Substitutions in a minibinder against a TfoX N-terminal domain-containing protein

The target is a TfoX N-terminal domain-containing protein from the Terrabacteria group, and the binder is a 93-residue minibinder.

Target sequence: MTPASDEHFWVLAERLCAEPNVTRSTMMGLPCLRCDGQFFGCLDRRSGELVVKLAQTRVDKLVGAGHARPFAPAGRRFRQWATISVAQQDLWGDYLAEAMSFVMQAPDRSPDPRRGVSPTPTRRPQRTHR

Starting binder: SLKKAKKIFLEEVESLDDEELFDVIQALEAGSEKRLFRKARKVGISKKNAKIFTKIAMRIAKKYIKEKGKLPFDTYNLKKNRNFLINGAKKLN

Here is the predicted structure of the unmutated complex.
């Protein structure tokens, strides 16, 4: 446990929870924040670092510039998650705000119309499936 | 039938990569059936299979919470998380 970074996360969490749609929660054993029920940030208990959800291109840019590290909780890099060091804790609030905006604009609303036509193709598989 | 639904669920769990499964588990822990369905659709599960996936996953989660009080998911053990869903589906009646 890293008490100083844990407290910093919770100070930021309390400020963010002043927003009516932001709540504190637990994500698979980690302290986290949700916006409209969507997880966008958590504290990695092993490293004491902040983990935020962002678009893959944004994560790649941050990692390539040395501003973030990949998030790889079981040794496999997750494309839409970035790890922000304790040394950058002054920027944690900015990254949390960015992540919150990302998950709020990400479509939870299915493009899955009830019109009796063919289903909308998915845009994410490495190979076509359907 | 429940047997067919479990087979579809298991196939979908095996087809999701680790990050997709991570996202689906987040929706399951949030406890919202509607959000879980939307997440299943977003990670590429067909509409028909997403309905089945959601119902089976919610039954597994509700049964486990009733018995143990909380879900056992662990950010650092993705294999355990996948196995929990697989085994949970096999144990449904």

The site spans strands and loops of the target. It offers nonpolar side chains, including Met27, Met28, Leu30, Phe71, Phe78 and Trp81, alongside charged ones such as Asp44, Arg46, Lys53 and Arg79. The binder meets it mainly through helix 2, helix 3 and the loop before helix 5. All structures and binding outcomes here are computed, and none has been checked by experiment.

Each candidate makes two substitutions in the working design, meaning the best binder so far, and they carry forward only if the candidate improves on it. Residues belong to the binder unless identified as the target's.

1. Does the Ile25Met and Gly44His candidate bind better or worse than the starting design? Far worse, by prediction. Ile25 in helix 2 rests against target Met28, while loop residue Gly44 has no lasting contact. The candidate cannot be placed reliably on the target, so contacts do not explain the loss. Methionine may fit poorly, or the loop may need glycine's flexibility.

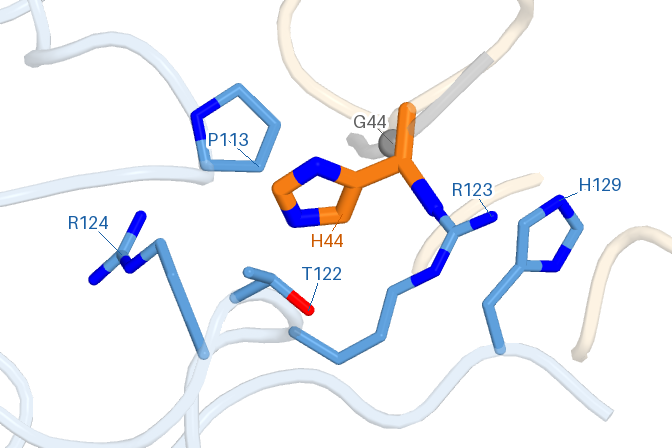
Gly44His is shown with target Pro113, Arg123 and Arg124, with the old side chain gray, the new one orange and target residues blue. Throughout, dashed lines are the polar contacts of just the one model drawn; the text goes by what most predictions agree on, which may be fewer bonds.

2. Is the effect of Arg35Tyr and Thr75Val enhancing, neutral or detrimental? Strongly enhancing for predicted affinity, and both enter the working design. In helix 3, Tyr35 gives up arginine's hydrogen bond to the backbone of target Asp36 and lies against target Gly37 and Gln38. In the loop, Val75 loses threonine's side-chain hydrogen bond but keeps the backbone bond to target Met28, and now packs against that methionine as well as target Leu30. Replacing a hydroxyl with a methyl plausibly suits this greasy patch, though the binder also shifts and neither substitution can take sole credit.

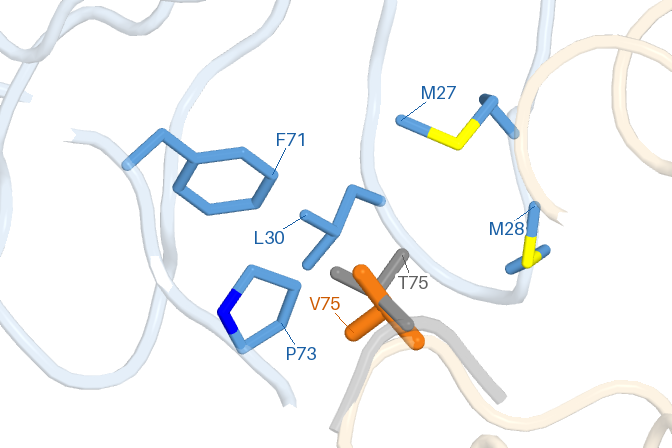
Thr75Val is shown with target Met27, Met28 and Leu30.

3. Do Tyr35Trp and Phe73Ile make a better, worse or equivalent binder? An equivalent one, as modelled. Trp35 covers target Gly37 and Gln38 as tyrosine does, and Ile73 takes over the loop phenylalanine's contact with target Met28. The binder moves and Glu29 stops packing against that methionine, but both positions seem to accept another largely nonpolar side chain.

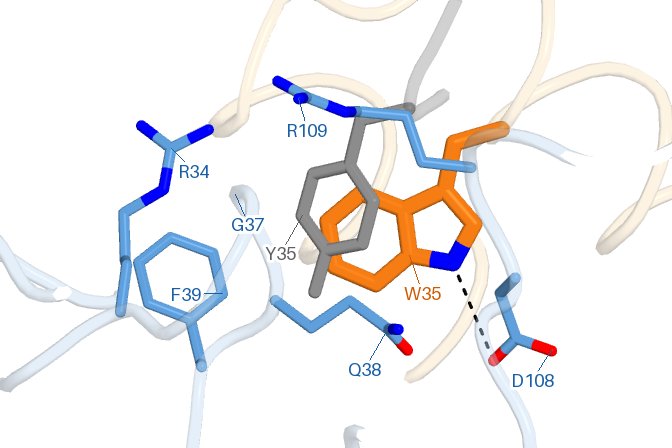
Tyr35Trp is shown with target Gly37, Gln38 and Phe39.

4. With Leu16Lys and Ile25Val, does the binder hold more tightly or more loosely? Neither; it is predicted to bind about as well. Loop position 16 makes no stable contact either way. The smaller Val25 still reaches target Met28, which may be enough here, although the binder shifts and Phe22 loses touch with target Met27.

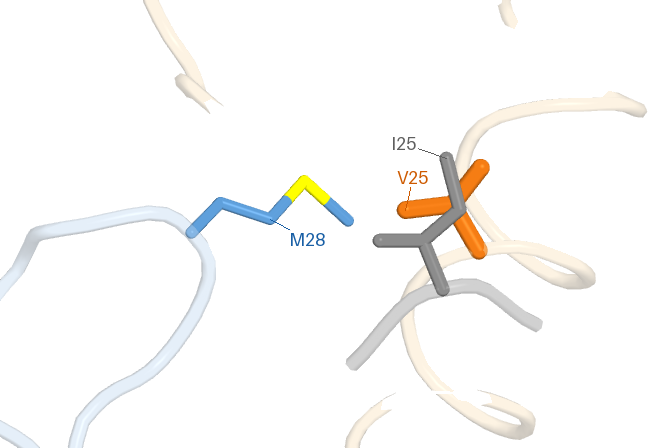
Ile25Val is shown with target Met28.

5. Do Glu19Arg and Glu29Gln tighten the grip? Seemingly not; the modelled grip loosens. In helix 2, Glu19 forms a salt bridge with target Arg79 and hydrogen-bonds to its backbone, whereas Arg19 keeps only the packing against target Phe78. Further along that helix, Gln29 retains the hydrogen bond to target Met28 but packs against target Met27 and Phe39 instead of Met27 and Met28. Either the charge reversal or the altered packing could contribute.

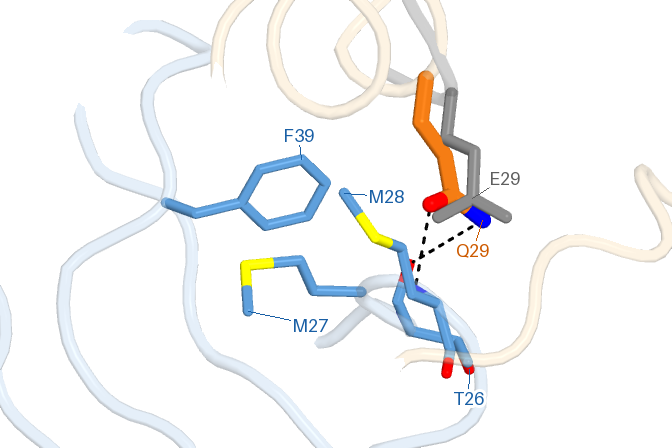
Glu29Gln is shown with target Met27, Met28 and Phe39.

6. Does the Glu29Ile and Val75Trp candidate bind the target better or worse? Worse; predicted binding drops sharply. Glu29 and Val75 both pack against target Met28 and hydrogen-bond to its backbone, but the candidate yields no trustworthy arrangement to compare. Isoleucine's side chain cannot make that bond, and tryptophan may be too bulky for valine's place.

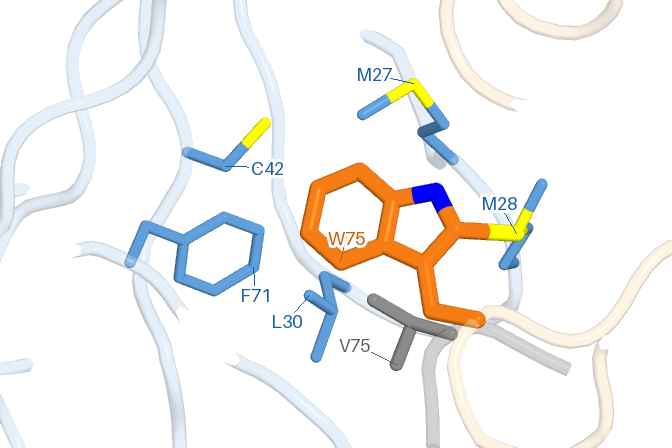
Val75Trp is shown with target Met28, Leu30 and Phe71.

7. How should the effect of Glu20Asp and Phe73Asn be classified? As strongly detrimental to computed affinity. Position 20 in helix 2 trades a salt bridge with target Arg127 for one with target Arg79. Asn73 still touches target Met28, while Glu29 loses its packing there and Tyr76 gains packing against target Asp44. Since isoleucine is tolerated at 73, a polar amide may be a poor partner for methionine, though Asp20 could share the blame.

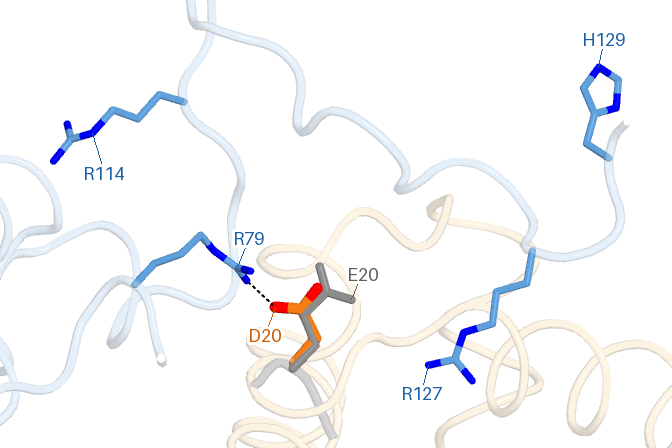
Glu20Asp is shown with target Arg79 and Arg127.

8. Is the Val75Phe and Tyr76Lys candidate a better, worse or equivalent binder? A worse one, by prediction. Phe75 still lies against target Met28 and Leu30 but loses valine's backbone hydrogen bond. Next to it in the loop, Lys76 gives up tyrosine's hydrogen bond to target Asp44 and brings a positive charge close to target Arg46. Lost bonding and repulsion may both matter.

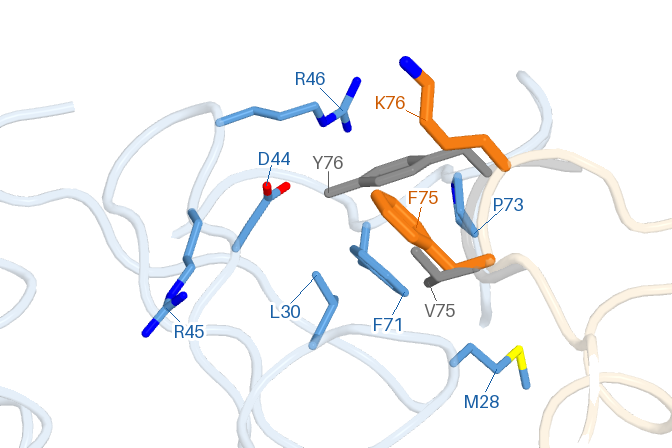
Val75Phe and Tyr76Lys are shown with target Met28, Leu30, Asp44 and Arg46.

9. Could you tell me whether the Ile45Gln and Phe73Val candidate binds more tightly or more loosely? Neither; binding is expected to stay about the same. Loop position 45 has no persistent contact before or after. Val73 keeps the contact with target Met28, although Glu29 again loses its own packing there. Nonpolar character appears more important at 73 than an aromatic ring.

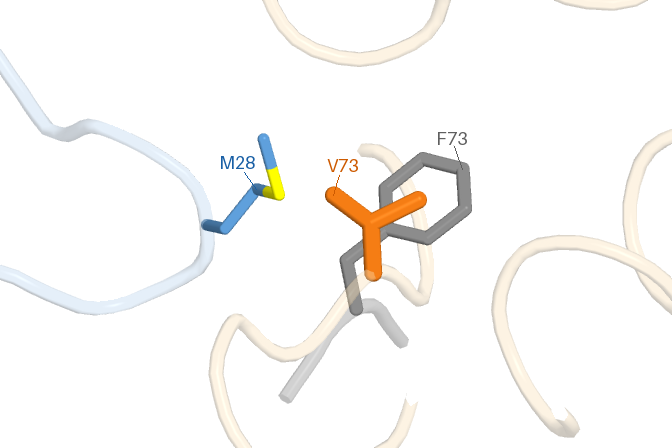
Phe73Val is shown with target Met28.

10. Does the Leu16Asp and Leu78Ile candidate hold on more tightly? Apparently not; its computed grip stays similar. Asp16 just grazes target Arg130, where leucine has no regular partner. In helix 5, Ile78 keeps contact with target Ala74 and exchanges target Phe78 for Arg76, suggesting some latitude in the shape of this aliphatic side chain.

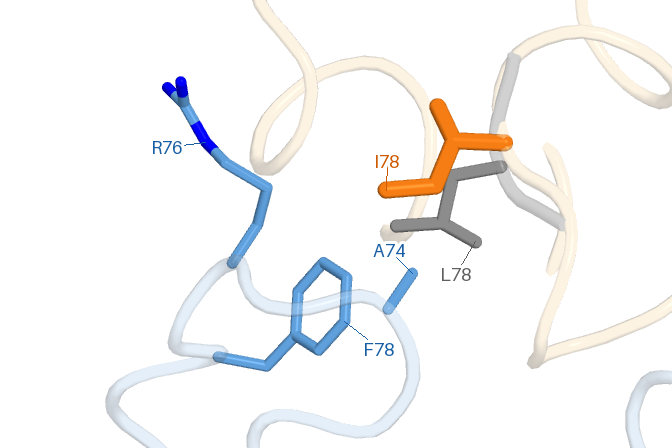
Leu78Ile is shown with target Ala74, Arg76 and Phe78.

11. If I order the Phe22Val and Tyr76Asn candidate, should I expect better or worse binding? Much worse, the prediction says. Phe22 in helix 2 nestles among target Met27, Met28, Phe71, Phe78 and Trp81. In the shifted complex, Val22 no longer reaches target Met27 or Phe71, and Asn76 stays against target Arg46 without bonding to target Asp44. Both replacements may simply be too short.

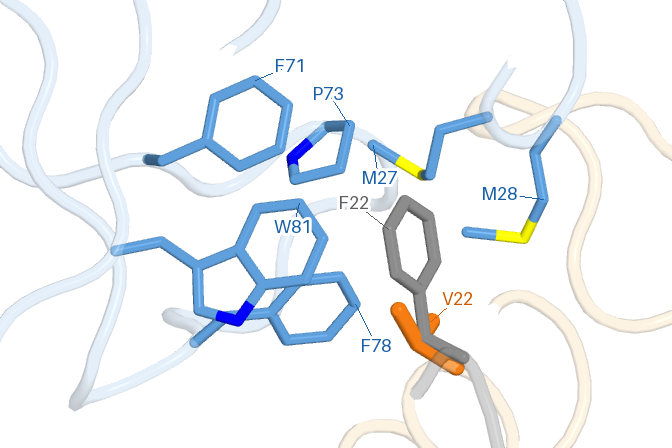
Phe22Val is shown with target Met27, Met28, Phe71, Phe78 and Trp81.

12. Are Glu19Trp and Ala30His enhancing, neutral or detrimental? Highly detrimental to modelled affinity. In the working design's helix 2, Glu19 pairs with target Arg79 and Ala30 sits against target Arg34. No dependable bound structure emerges for the candidate, so crowding by the larger rings and loss of the charge pair are only possible explanations.

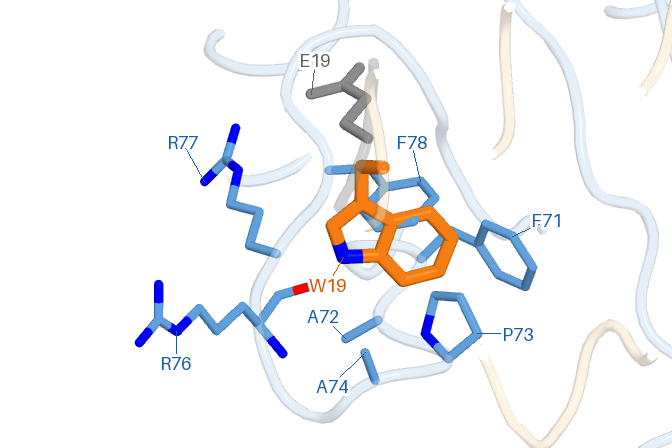
Glu19Trp, laid onto the working design's pose, is shown with target Phe71, Arg76 and Phe78.

13. How does the Glu19Lys and Lys42Gln candidate rate: better, worse or equivalent? Equivalent in predicted binding. Lys19 loses glutamate's bonds to target Arg79 and only brushes target Phe78. In helix 3, position 42 swaps faint contacts with target Arg109 and Pro111 for faint ones with target Asp108, Arg109 and Ser110. The contacts do not explain this tolerance, which cautions against blaming earlier losses on the Glu19 salt bridge alone.

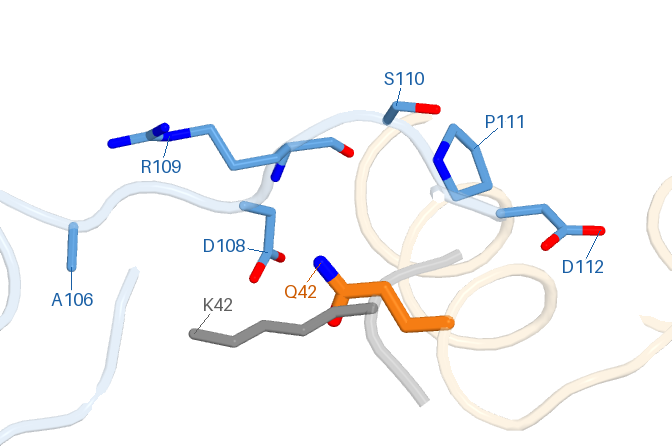
Lys42Gln is shown with target Asp108, Arg109, Ser110 and Pro111.

14. Does the Ile25Thr and Val75Met candidate bind more tightly or more loosely than the working design? More loosely, as computed. The smaller, more polar Thr25 scarcely reaches target Met28. Met75 keeps its backbone bond and extends its packing to target Met27, Phe71 and Pro73. As the binder shifts, Glu12 pairs with target Arg127 and Glu29 stops packing against target Met28. Thinner coverage of that methionine may outweigh the added contacts.

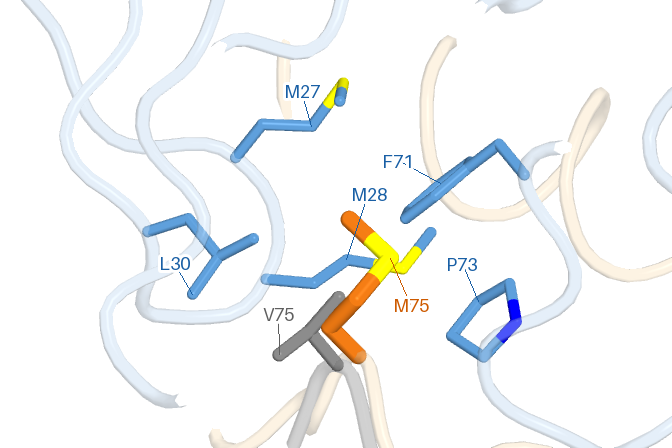
Val75Met is shown with target Met27, Met28, Leu30, Phe71 and Pro73.

15. Do Val43Ile and Tyr76Lys give a firmer hold? Seemingly not; the predicted hold weakens. Ile43 in helix 3 adds only a glancing contact with target Arg127. Lys76 again loses the bond to target Asp44 and sits near the like charge of target Arg46, while the binder moves and Leu78 leaves target Ala74. A second loss involving Lys76 strengthens the suspicion that it suits this spot poorly.

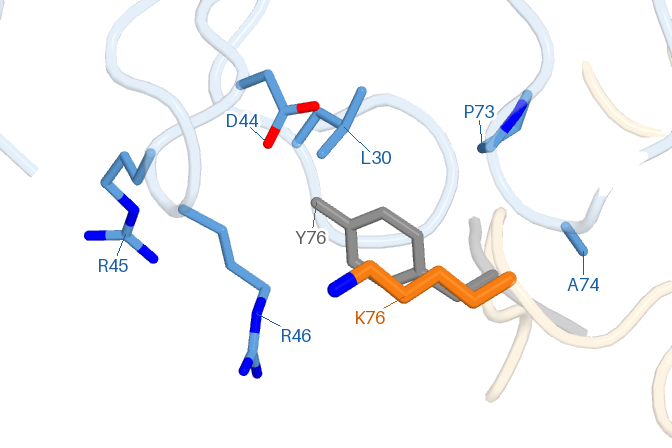
Tyr76Lys is shown with target Asp44, Arg45 and Arg46.

16. If I am thinking of ordering the Phe22Leu and Asn81Tyr candidate, how does it compare with the working design? It is worse; computed binding falls steeply. In the repositioned binder, Leu22 retains only target Met28 from the nonpolar cluster around phenylalanine. Tyr81 in helix 5 settles against that same methionine, which asparagine merely skims. Together with the Val22 result, this suggests that the cluster favors a broad aromatic ring.

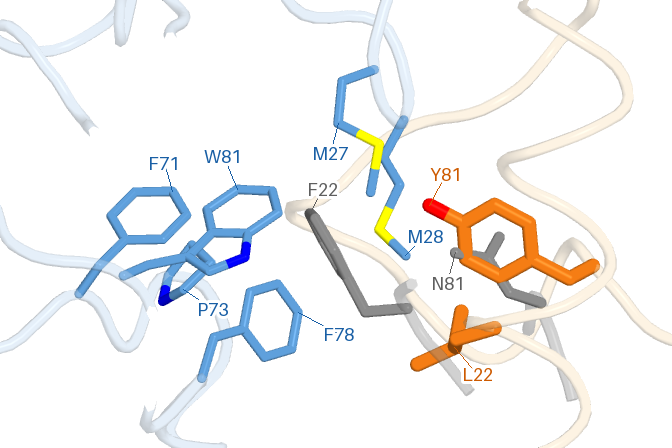
Phe22Leu and Asn81Tyr are shown with target Met28, Phe71, Phe78 and Trp81.

17. How would you classify the effect of Ser15Trp and Glu29Asp? Enhancing for predicted affinity, so both join the working design. Ser15 in helix 1 has no settled contact, whereas Trp15 lightly touches target Arg123, Arg124 and Arg127. The shorter Asp29 lets go of target Met27 but keeps its packing and hydrogen bond with target Met28. The binder shifts, Tyr76 gains packing against target Asp44, and Val75 loses its backbone bond. Tryptophan near arginines or a snugger fit at 29 might help, but these mixed changes single out no cause.

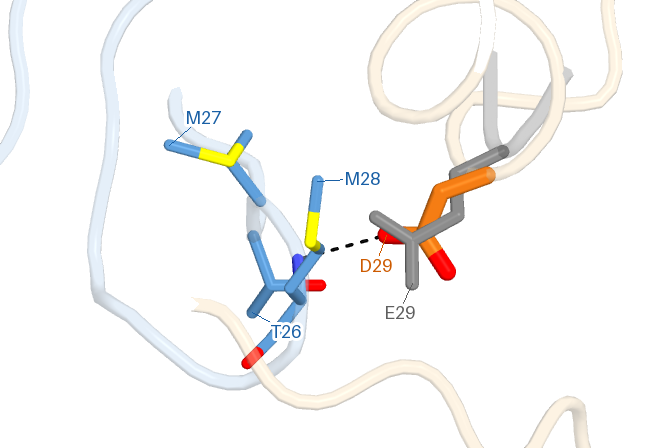
Glu29Asp is shown with target Thr26, Met27 and Met28.

18. Do Asp23Gly and Arg82Ala yield a better, worse or equivalent binder? A far worse one, as modelled. Gly23 removes helix 2's salt bridge to target Lys53, while position 82 in helix 5 has no lasting contact either way. The interface rearranges: among other changes, Asp18 gains a salt bridge to target Arg76 and Asp17 loses one to target Arg79. The missing Asp23 charge and glycine's tendency to loosen helices are both plausible causes.

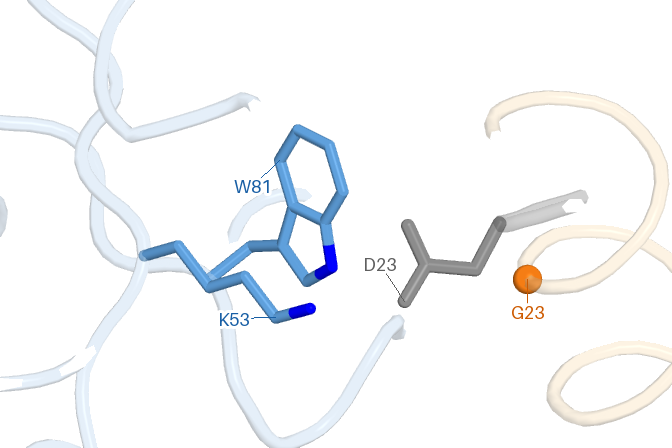
Asp23Gly is shown with target Lys53 and Trp81.

19. Could you say whether the Glu19Ser and Leu78Phe candidate binds more tightly or more loosely? Much more loosely, by prediction. Ser19 loses glutamate's contacts with target Arg79, Gln80 and Trp81 and hardly meets target Phe78. The binder's new Phe78 leans on target Phe78 rather than target Ala74. Val75 regains its backbone bond in the shifted complex, but Phe22 parts from target Phe71 and Pro73. Since lysine is tolerated at 19 in an earlier design, the bulkier ring at 78 and the disturbed Phe22 packing may contribute.

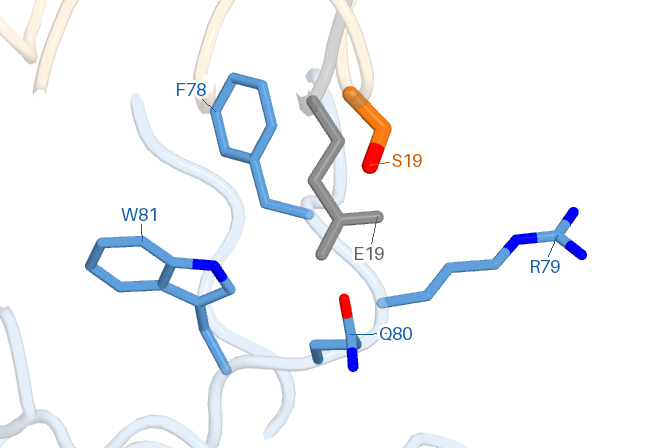
Glu19Ser is shown with target Phe78, Arg79, Gln80 and Trp81.

The best design overall is candidate 17, which carries Ser15Trp, Glu29Asp, Arg35Tyr and Thr75Val. It is predicted to bind far better than the start, and its interface is modelled with confidence.

Final binder: SLKKAKKIFLEEVEWLDDEELFDVIQALDAGSEKYLFRKARKVGISKKNAKIFTKIAMRIAKKYIKEKGKLPFDVYNLKKNRNFLINGAKKLN

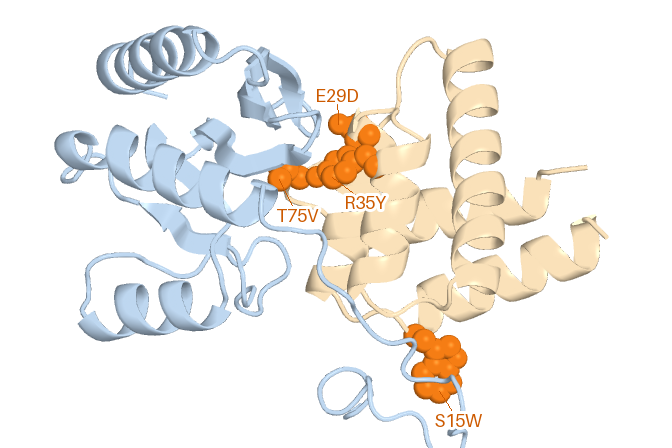
The final complex is shown with the target pale blue, the binder pale orange and the side chains that differ from the start as orange spheres.

What does this target want from a binder? Because substitutions come in pairs, preferences at single positions are inferences. The predictions favor aromatic Phe22 in the target's nonpolar cluster, with further nonpolar side chains around target Met28: isoleucine or valine at 25, phenylalanine, isoleucine or valine at 73, and compact valine at 75.

Around that core, they favor Asp23 opposite target Lys53, Asp29 bonding to the backbone of target Met28, and Tyr76 reaching target Asp44. Tyrosine or tryptophan serves at 35, leucine or isoleucine serves at 78, and Trp15 is favored in company with Asp29. Asp17, Glu19 and Glu20 complement target arginines, although Glu19 is not always required.

The predictions argue against smaller aliphatic residues at 22, glycine at 23, methionine or threonine at 25, asparagine at 73, large side chains at 75, phenylalanine at 78, and a positive charge at 76 beside target Arg46.